Interviewer: What is the target, and where is its site?

Designer: Evasin-4 is a chemokine-binding protein from the tick Rhipicephalus sanguineus. The site spans strands, loops and a short helix, facing a three-helix minibinder. All structures and outcomes here are computed predictions, not measurements.

Interviewer: The target sequence is: EVPQMTSSSAPDLEEEDDYTAYAPLTCYFTNSTLGLLAPPNCSVLCNSTTTWFNETSPNNASCLLTVDFLTQDAILQENQPYNCSVGHCDNGTCAGPPRHAQCW

The starting binder, our first parent sequence, is: QSEMERMLKEFVMETMEEFEKAGGSEEQLKELITYLLFLRSSLRQAKPKERREMLEAMKEMVLPFIIKAAQ

Folding the sequences together gives this model.
Amino acid sequence: EVPQMTSSSAPDLEEEDDYTAYAPLTCYFTNSTLGLLAPPNCSVLCNSTTTWFNETSPNNASCLLTVDFLTQDAILQENQPYNCSVGHCDNGTCAGPPRHAQCW
Amino acid sequence: QSEMERMLKEFVMETMEEFEKAGGSEEQLKELITYLLFLRSSLRQAKPKERREMLEAMKEMVLPFIIKAAQ
């Protein structure tokens, strides 16, 4: 019976799979040549069914640090990759050192 | 896709108008543009039926940039 009662793997964890807690979760990221990026404030936009909310990215998650241009026209360009700098999240802030990438 | 791009354009133009009225600096503009590019990527990935709701949520998410610019 000892193996059946492993303390950290006990049936207690199965309680979390009950009928009420499990809704689909979708979170949104920027695509890049270095992977998926959290936003500059490391606050990821997520949706669960019809509820929109933010979720803080964990430390060391890759994030969009800066971009090379300063105009709104770049935002409106259709389907074009742009030069970006990638950092890492540090307590809710995207910090360097920067790595160069292409983002879309 | 064409509809998504029109919705994005309207959102960006409205946001930039409010930012300019608030008197934001060039440094603050860079921060806002960087964040808007994240939002654009998010909008492009969303299912078409969810995009209007996502844009409504995005309005709340850009407010801190506008408020900071006004200070």
């Amino acid at each position: 019976e000892v193996p059946q009662m492993t303390s950290s793997s006990a049936p207690d964890l199965e309680e979390e799979d009950d009928y009420t807690a499990y809704a689909p979760l979708t979170c949104y990221f920027t695509n890049s040549t270095l992977g998926l990026l959290a936003p500059p404030n490391c606050s990821v936009l997520c949706n669960s069914t019809t509820t929109w909310f933010n979720e803080t990215s964990p430390n060391n998650a890759s994030c969009l640090l800066t971009v090379d241009f300063l105009t709104q026209d770049a935002i409106l360009q259709e389907n074009q990759p742009y030069n970006c700098s990638v950092g890492h999240c540090d307590n809710g802030t995207c910090a360097g050192p920067p790595r160069h990438a292409q983002c879309w | 896709q064409s509809e998504m791009e029109r919705m994005l354009k309207e959102f960006v133009m409205e946001t930039m108008e409010e930012f300019e009225k608030a008197g934001g600096s060039e440094e603050q503009l860079k921060e806002l543009i960087t964040y808007l590019l994240f939002l654009r990527s998010s909008l492009r990935q969303a299912k078409p039926k969810e995009r209007r709701e996502m844009l409504e949520a995005m309005k709340e998410m850009v407010l801190p940039f506008i408020i900071k610019a006004a200070q």

What happens with the binder edits p.Glu5Asp and p.Leu37Phe?

Designer: Glu5 sits against target Glu78; Leu37 touches target Val67, Phe69, Ile75 and Tyr82. Predicted affinity is higher, and both edits are kept. Phe37 trades Phe69 for Ala74, while Asp5 withdraws from Glu78. Better filling or less charge repulsion could be responsible.

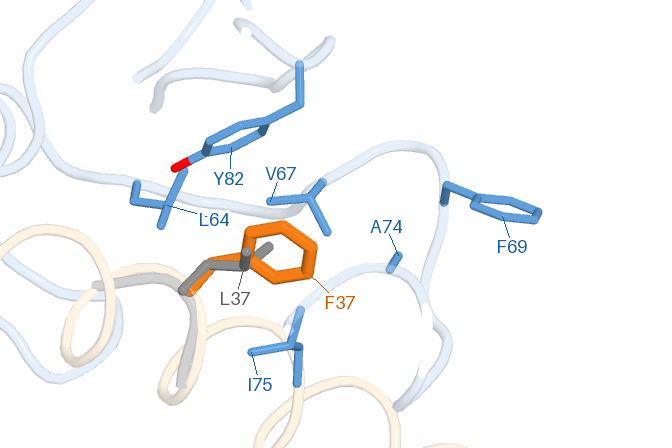
Binder edit p.Leu37Phe, old side chain gray and new orange, among blue target residues including Val67, Ile75 and Tyr82. Here and below, any dashes link polar atoms that lie close in one sampled model; the description keeps to bonds found in a majority of the models.

Interviewer: What about p.Tyr35Leu with p.Arg44His?

Designer: Tyr35 covers target Pro39, Pro40 and Asn41; Arg44 hydrogen-bonds to target Asn79 and the Gln77 backbone. This variant is a predicted loss. Leu35 reaches only Pro40 and His44 makes neither bond, so either may contribute.

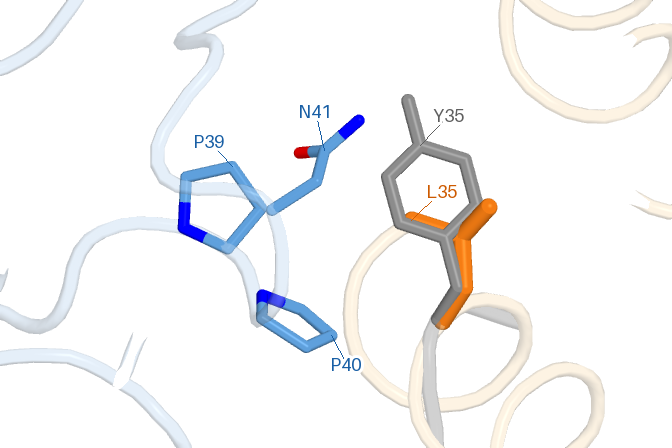
Edit p.Tyr35Leu beside target Pro39, Pro40 and Asn41.

Interviewer: And p.Arg44Leu with p.Ala57Leu?

Designer: Arg44 has those same bonds, and Ala57 touches target Trp52. Predicted affinity is slightly lower. Leu57 retains Trp52, but Leu44's side chain cannot hydrogen-bond, the likely cost.

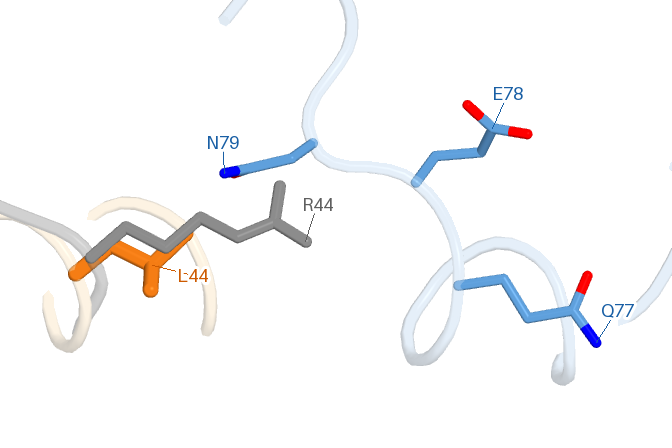
Edit p.Arg44Leu near target Gln77, Glu78 and Asn79.

Interviewer: How do p.Arg40Lys, p.Arg44Lys and p.Gln45Lys fare?

Designer: All three original residues bond to target backbone: Arg40 at Ala74 and Ile75, Arg44 at Gln77, Gln45 at Phe29. The lysines are predicted to diminish binding. Lys40 and Lys45 still form hydrogen bonds, but Lys44 forms none, perhaps lacking arginine's reach.

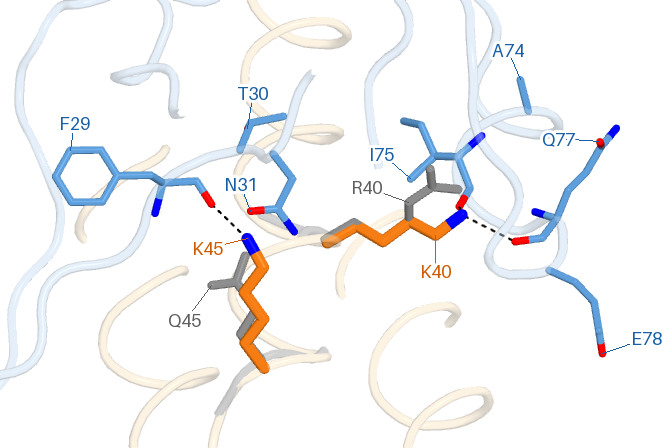
Edits p.Arg40Lys and p.Gln45Lys with target Phe29, Asn31, Ile75 and Gln77.

Interviewer: What of p.Lys30Ser and p.Tyr35His?

Designer: Lys30 rests on target Leu70, and Tyr35 on the target's proline loop. The predicted loss is large. Ser30 hardly reaches Leu70 and His35 loses Pro39, suggesting that both cover too little surface.

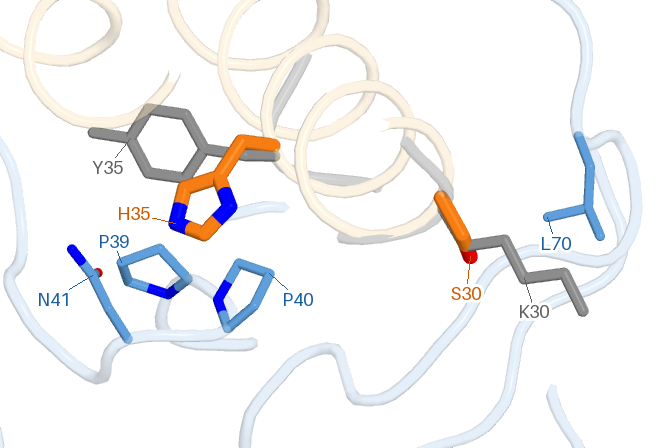
Edits p.Tyr35His and p.Lys30Ser with target Pro39, Pro40 and Leu70.

Interviewer: And p.Phe37Leu with p.Glu50Gln?

Designer: Phe37 contacts target Val67, Ala74, Ile75 and Tyr82; Glu50 grazes target Tyr28 and Trp52. Predicted affinity is lower. Gln50 gains a bond to target Asn47, but Leu37 loses Ala74, possibly filling the pocket less well.

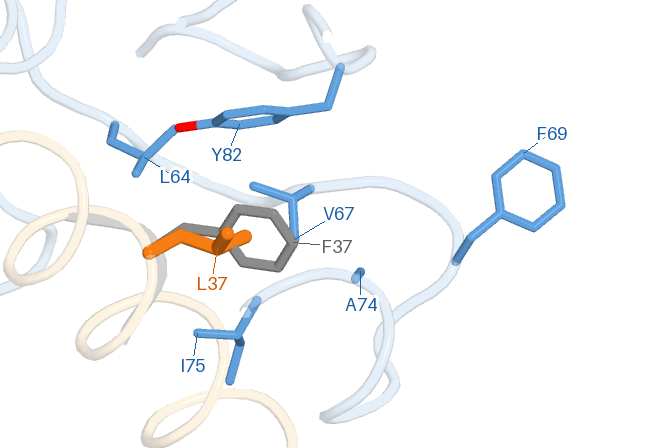
Edit p.Phe37Leu among target Val67, Ala74, Ile75 and Tyr82.

Interviewer: What follows from p.Met13Glu, p.Phe37Met and p.Glu50Asp?

Designer: Met13 brushes target Gln72, Phe37 occupies that pocket, and Glu50 is peripheral. The result is a predicted loss. Met37 gains target Phe69 but loses Val67 and Ala74. That may matter, though the acidic replacements could too.

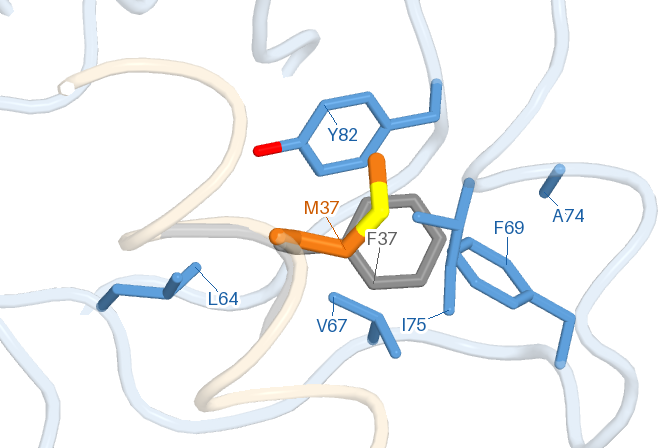
Edit p.Phe37Met among target Val67, Phe69, Ile75 and Tyr82.

Interviewer: And p.Phe37Trp with p.Ser42Ile?

Designer: Phe37 sits in its pocket, and Ser42 touches target Tyr28. Predicted affinity is about unchanged. Both replacements touch more target residues, but binder Lys30 and Ile33 lose target Leu70, perhaps cancelling the benefit.

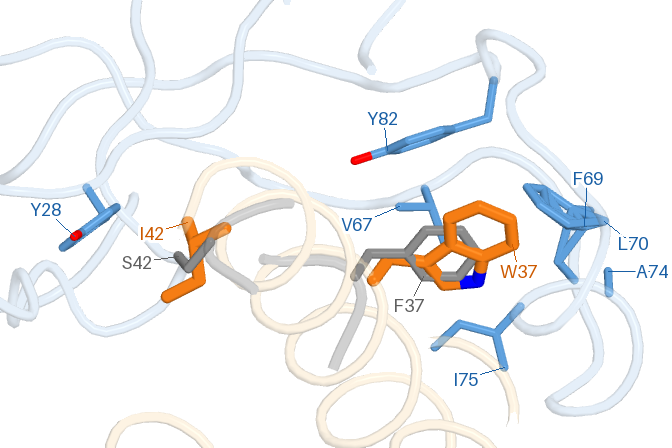
Edits p.Phe37Trp and p.Ser42Ile with target Tyr28, Leu70 and Ile75.

Interviewer: How about p.Phe37Met with p.Phe38Tyr?

Designer: Beside Phe37's pocket, Phe38 lies against target Pro39 and Leu45. This variant is predicted to boost binding and becomes the parent sequence. Tyr38 hydrogen-bonds to the target backbone at Tyr28 and Leu45, while Met37 touches target Val67, Phe69, Ile75 and Tyr82. The added hydroxyl plausibly anchors the ring, though its effect is not isolated.

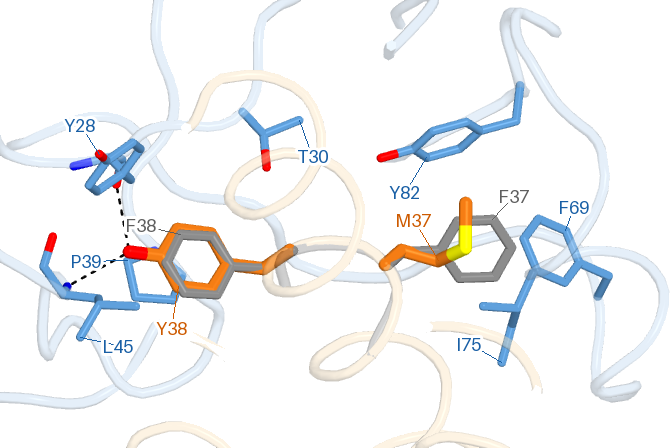
Edits p.Phe38Tyr and p.Phe37Met with target Tyr28, Leu45 and Ile75.

Interviewer: What do p.Lys30Gln and p.Met37Leu do?

Designer: Lys30 touches target Leu70, and Met37 fills the pocket. Predicted binding holds roughly steady. Gln30 keeps Leu70 and Leu37 loses only target Phe69, so both seem adequate substitutes, but neither is retained.

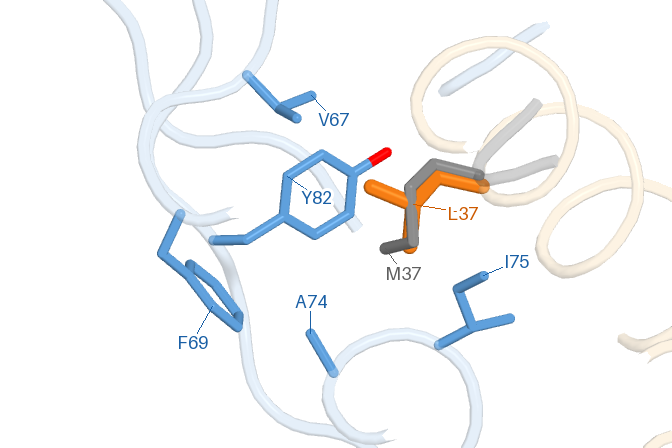
Edit p.Met37Leu among target Val67, Phe69, Ile75 and Tyr82.

Interviewer: And p.Met37Gln, p.Tyr38Phe and p.Glu50Asp?

Designer: Met37 holds the pocket, Tyr38 makes its backbone bonds, and Glu50 skims the target. Predicted affinity is far lower. Phe38 cannot make those bonds, and Gln37 puts a polar amide among methionine's hydrophobic neighbours. Both probably hurt.

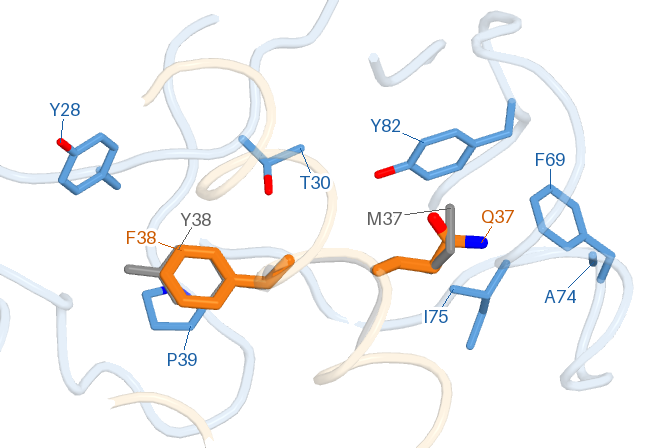
Edits p.Tyr38Phe and p.Met37Gln with target Tyr28, Phe69 and Ile75.

Interviewer: What about p.Leu36Glu and p.Met61Leu?

Designer: Leu36 touches target Ile75; Met61 reaches target Leu45 and Asn54. The pair gives a predicted loss. Glu36 brings charge against nonpolar Ile75 and Leu61 loses Leu45, either a plausible cause.

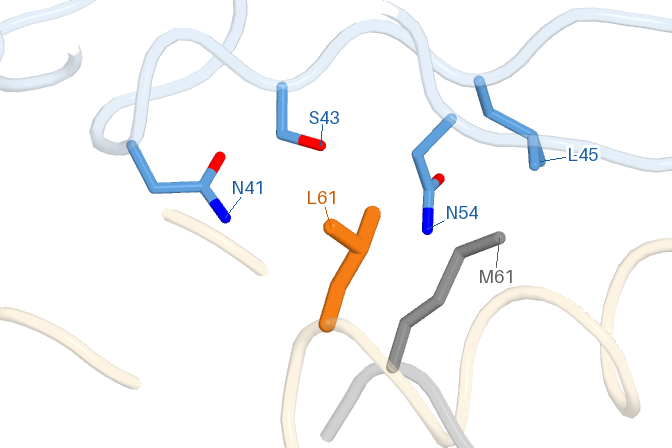
Edit p.Met61Leu near target Asn41, Ser43, Leu45 and Asn54.

Interviewer: And p.Leu8Met, p.Glu26Met and p.Met54Leu?

Designer: Leu8 meets target Leu76, Glu26 target Leu70, and Met54 target Tyr28, Leu45 and Trp52. These edits are predicted to diminish binding. Met26 keeps its contact, but Met8 only grazes Leu76 and Leu54 loses Tyr28, suggesting looser packing.

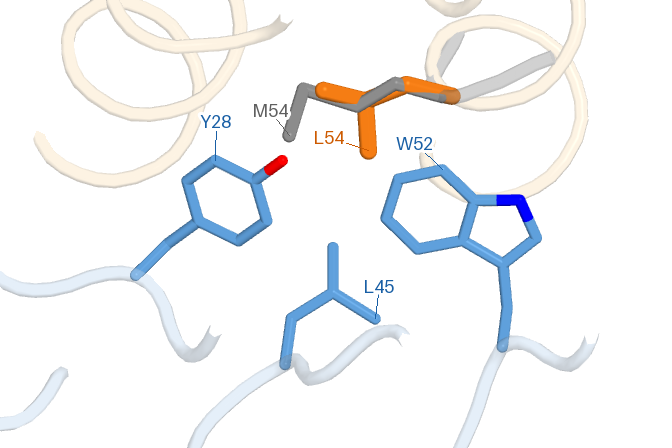
Edit p.Met54Leu beside target Tyr28, Leu45 and Trp52.

Interviewer: How do p.Thr34Ile and p.Tyr35Asp fare?

Designer: Thr34 touches target Pro40, Leu64 and Thr66; Tyr35 covers the proline loop. Predicted affinity is lower. Ile34 touches target Pro40 and Val67, while Asp35 has no lasting contact. Uncovering the loop probably contributes.

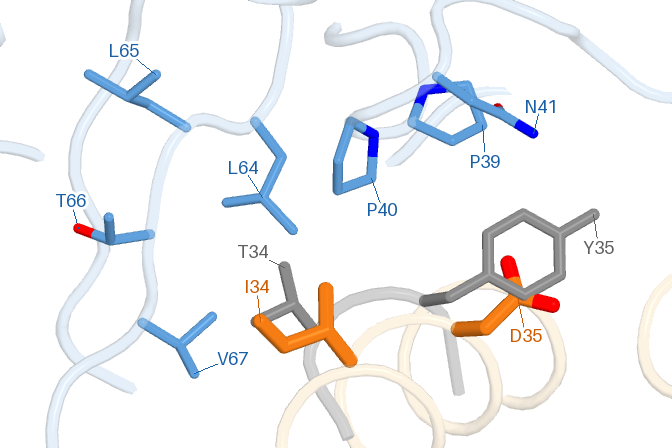
Edits p.Thr34Ile and p.Tyr35Asp with target Pro39, Pro40, Thr66 and Val67.

Interviewer: What of p.Ser42Ala, p.Leu43Tyr and p.Ala57Val?

Designer: Ser42 touches target Tyr28, Ala57 touches target Trp52, and Leu43 has no stable target partner. There is a slight predicted gain, and all three enter the parent sequence. Their partners are unchanged, so contacts do not explain it.

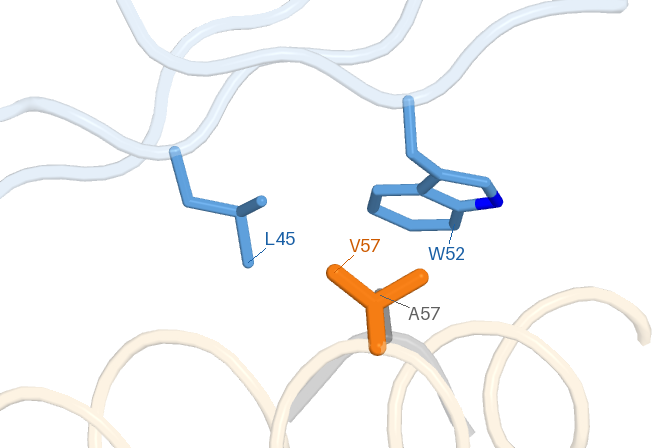
Edit p.Ala57Val beside target Leu45 and Trp52.

Interviewer: And p.Tyr35Phe with p.Glu53Phe?

Designer: Tyr35 now covers target Pro39 and Pro40; Glu53 hydrogen-bonds to target Trp52. Predicted affinity is much the same. Phe35 keeps only Pro40, and Phe53 lies against Trp52, where packing may replace the bond.

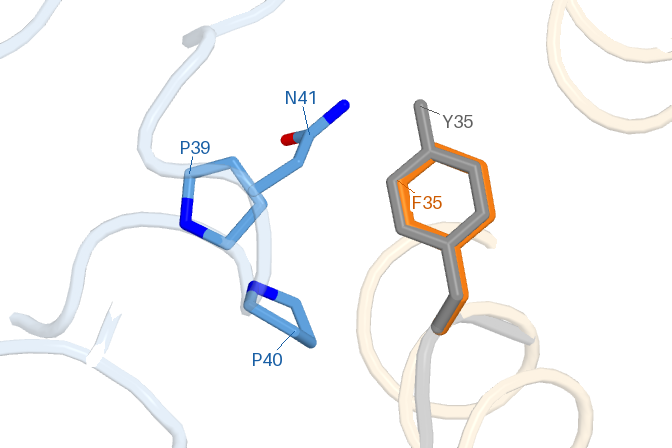
Edit p.Tyr35Phe beside target Pro39, Pro40 and Asn41.

Interviewer: What happens with p.Ile33Lys and p.Arg40Met?

Designer: Ile33 touches target Phe69, Leu70, Thr71 and Ile75; Arg40 bonds to Ile75's backbone. Predicted binding scarcely changes. Lys33 keeps only Ile75, while Met40 rests on target Ile75 and Leu76, possibly compensating.

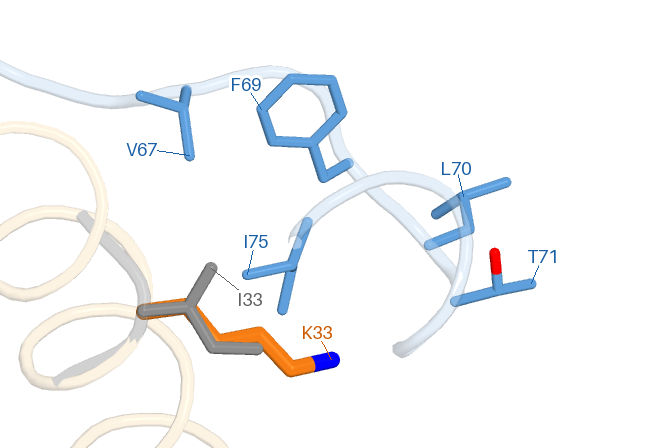
Edit p.Ile33Lys near target Phe69, Leu70, Thr71 and Ile75.

Interviewer: And p.Lys30Leu, p.Thr34Ser and p.Met54Tyr?

Designer: Lys30 meets target Leu70; Thr34 target Pro40, Leu64 and Thr66; and Met54 target Tyr28, Leu45 and Trp52. This variant brings a large predicted loss. Leu30 leaves Leu70, Tyr54 loses Tyr28, and Ser34 swaps its packing for a backbone bond to target Val67. The lost packing probably adds up.

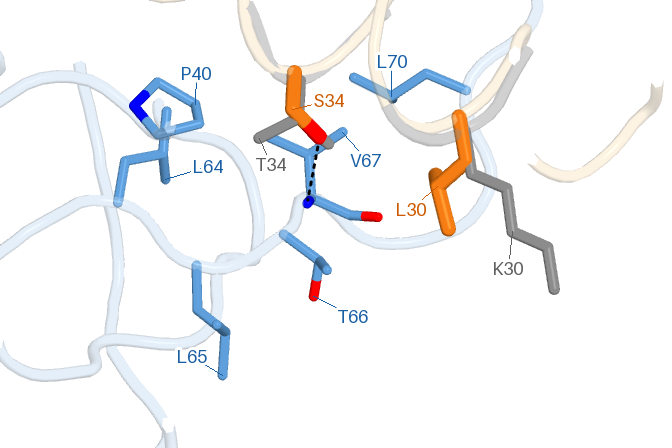
Edits p.Thr34Ser and p.Lys30Leu with target Pro40, Val67 and Leu70.

Interviewer: Which design is best overall?

Designer: The one carrying p.Glu5Asp, p.Leu37Met, p.Phe38Tyr, p.Ser42Ala, p.Leu43Tyr and p.Ala57Val. Its predicted affinity is far higher than the starting binder's, and its interface is modelled confidently.

Its sequence is: QSEMDRMLKEFVMETMEEFEKAGGSEEQLKELITYLMYLRSAYRQAKPKERREMLEVMKEMVLPFIIKAAQ

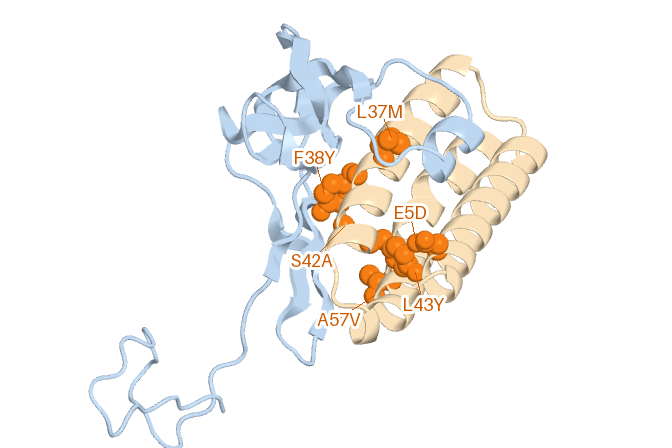
The final complex, with the target pale blue, the binder pale orange and changed side chains as orange spheres.

Interviewer: What does this target want from a binder?

Designer: The predictions favor a largely hydrophobic face centred on the binder's second helix, though grouped edits make individual preferences tentative. Position 38 suits tyrosine, which combines ring packing with bonds to target backbone. Position 37 suits a sizeable nonpolar residue, and 35 a tyrosine or phenylalanine over the target's prolines.

Around these, they favor a long polar side chain at binder position 30, threonine at 34, arginine at 44, and flexible methionines at 54 and 61 against target Leu45. They disfavor polar or charged replacements at binder positions 36 and 37, smaller residues at 35, and giving up packing at several positions together.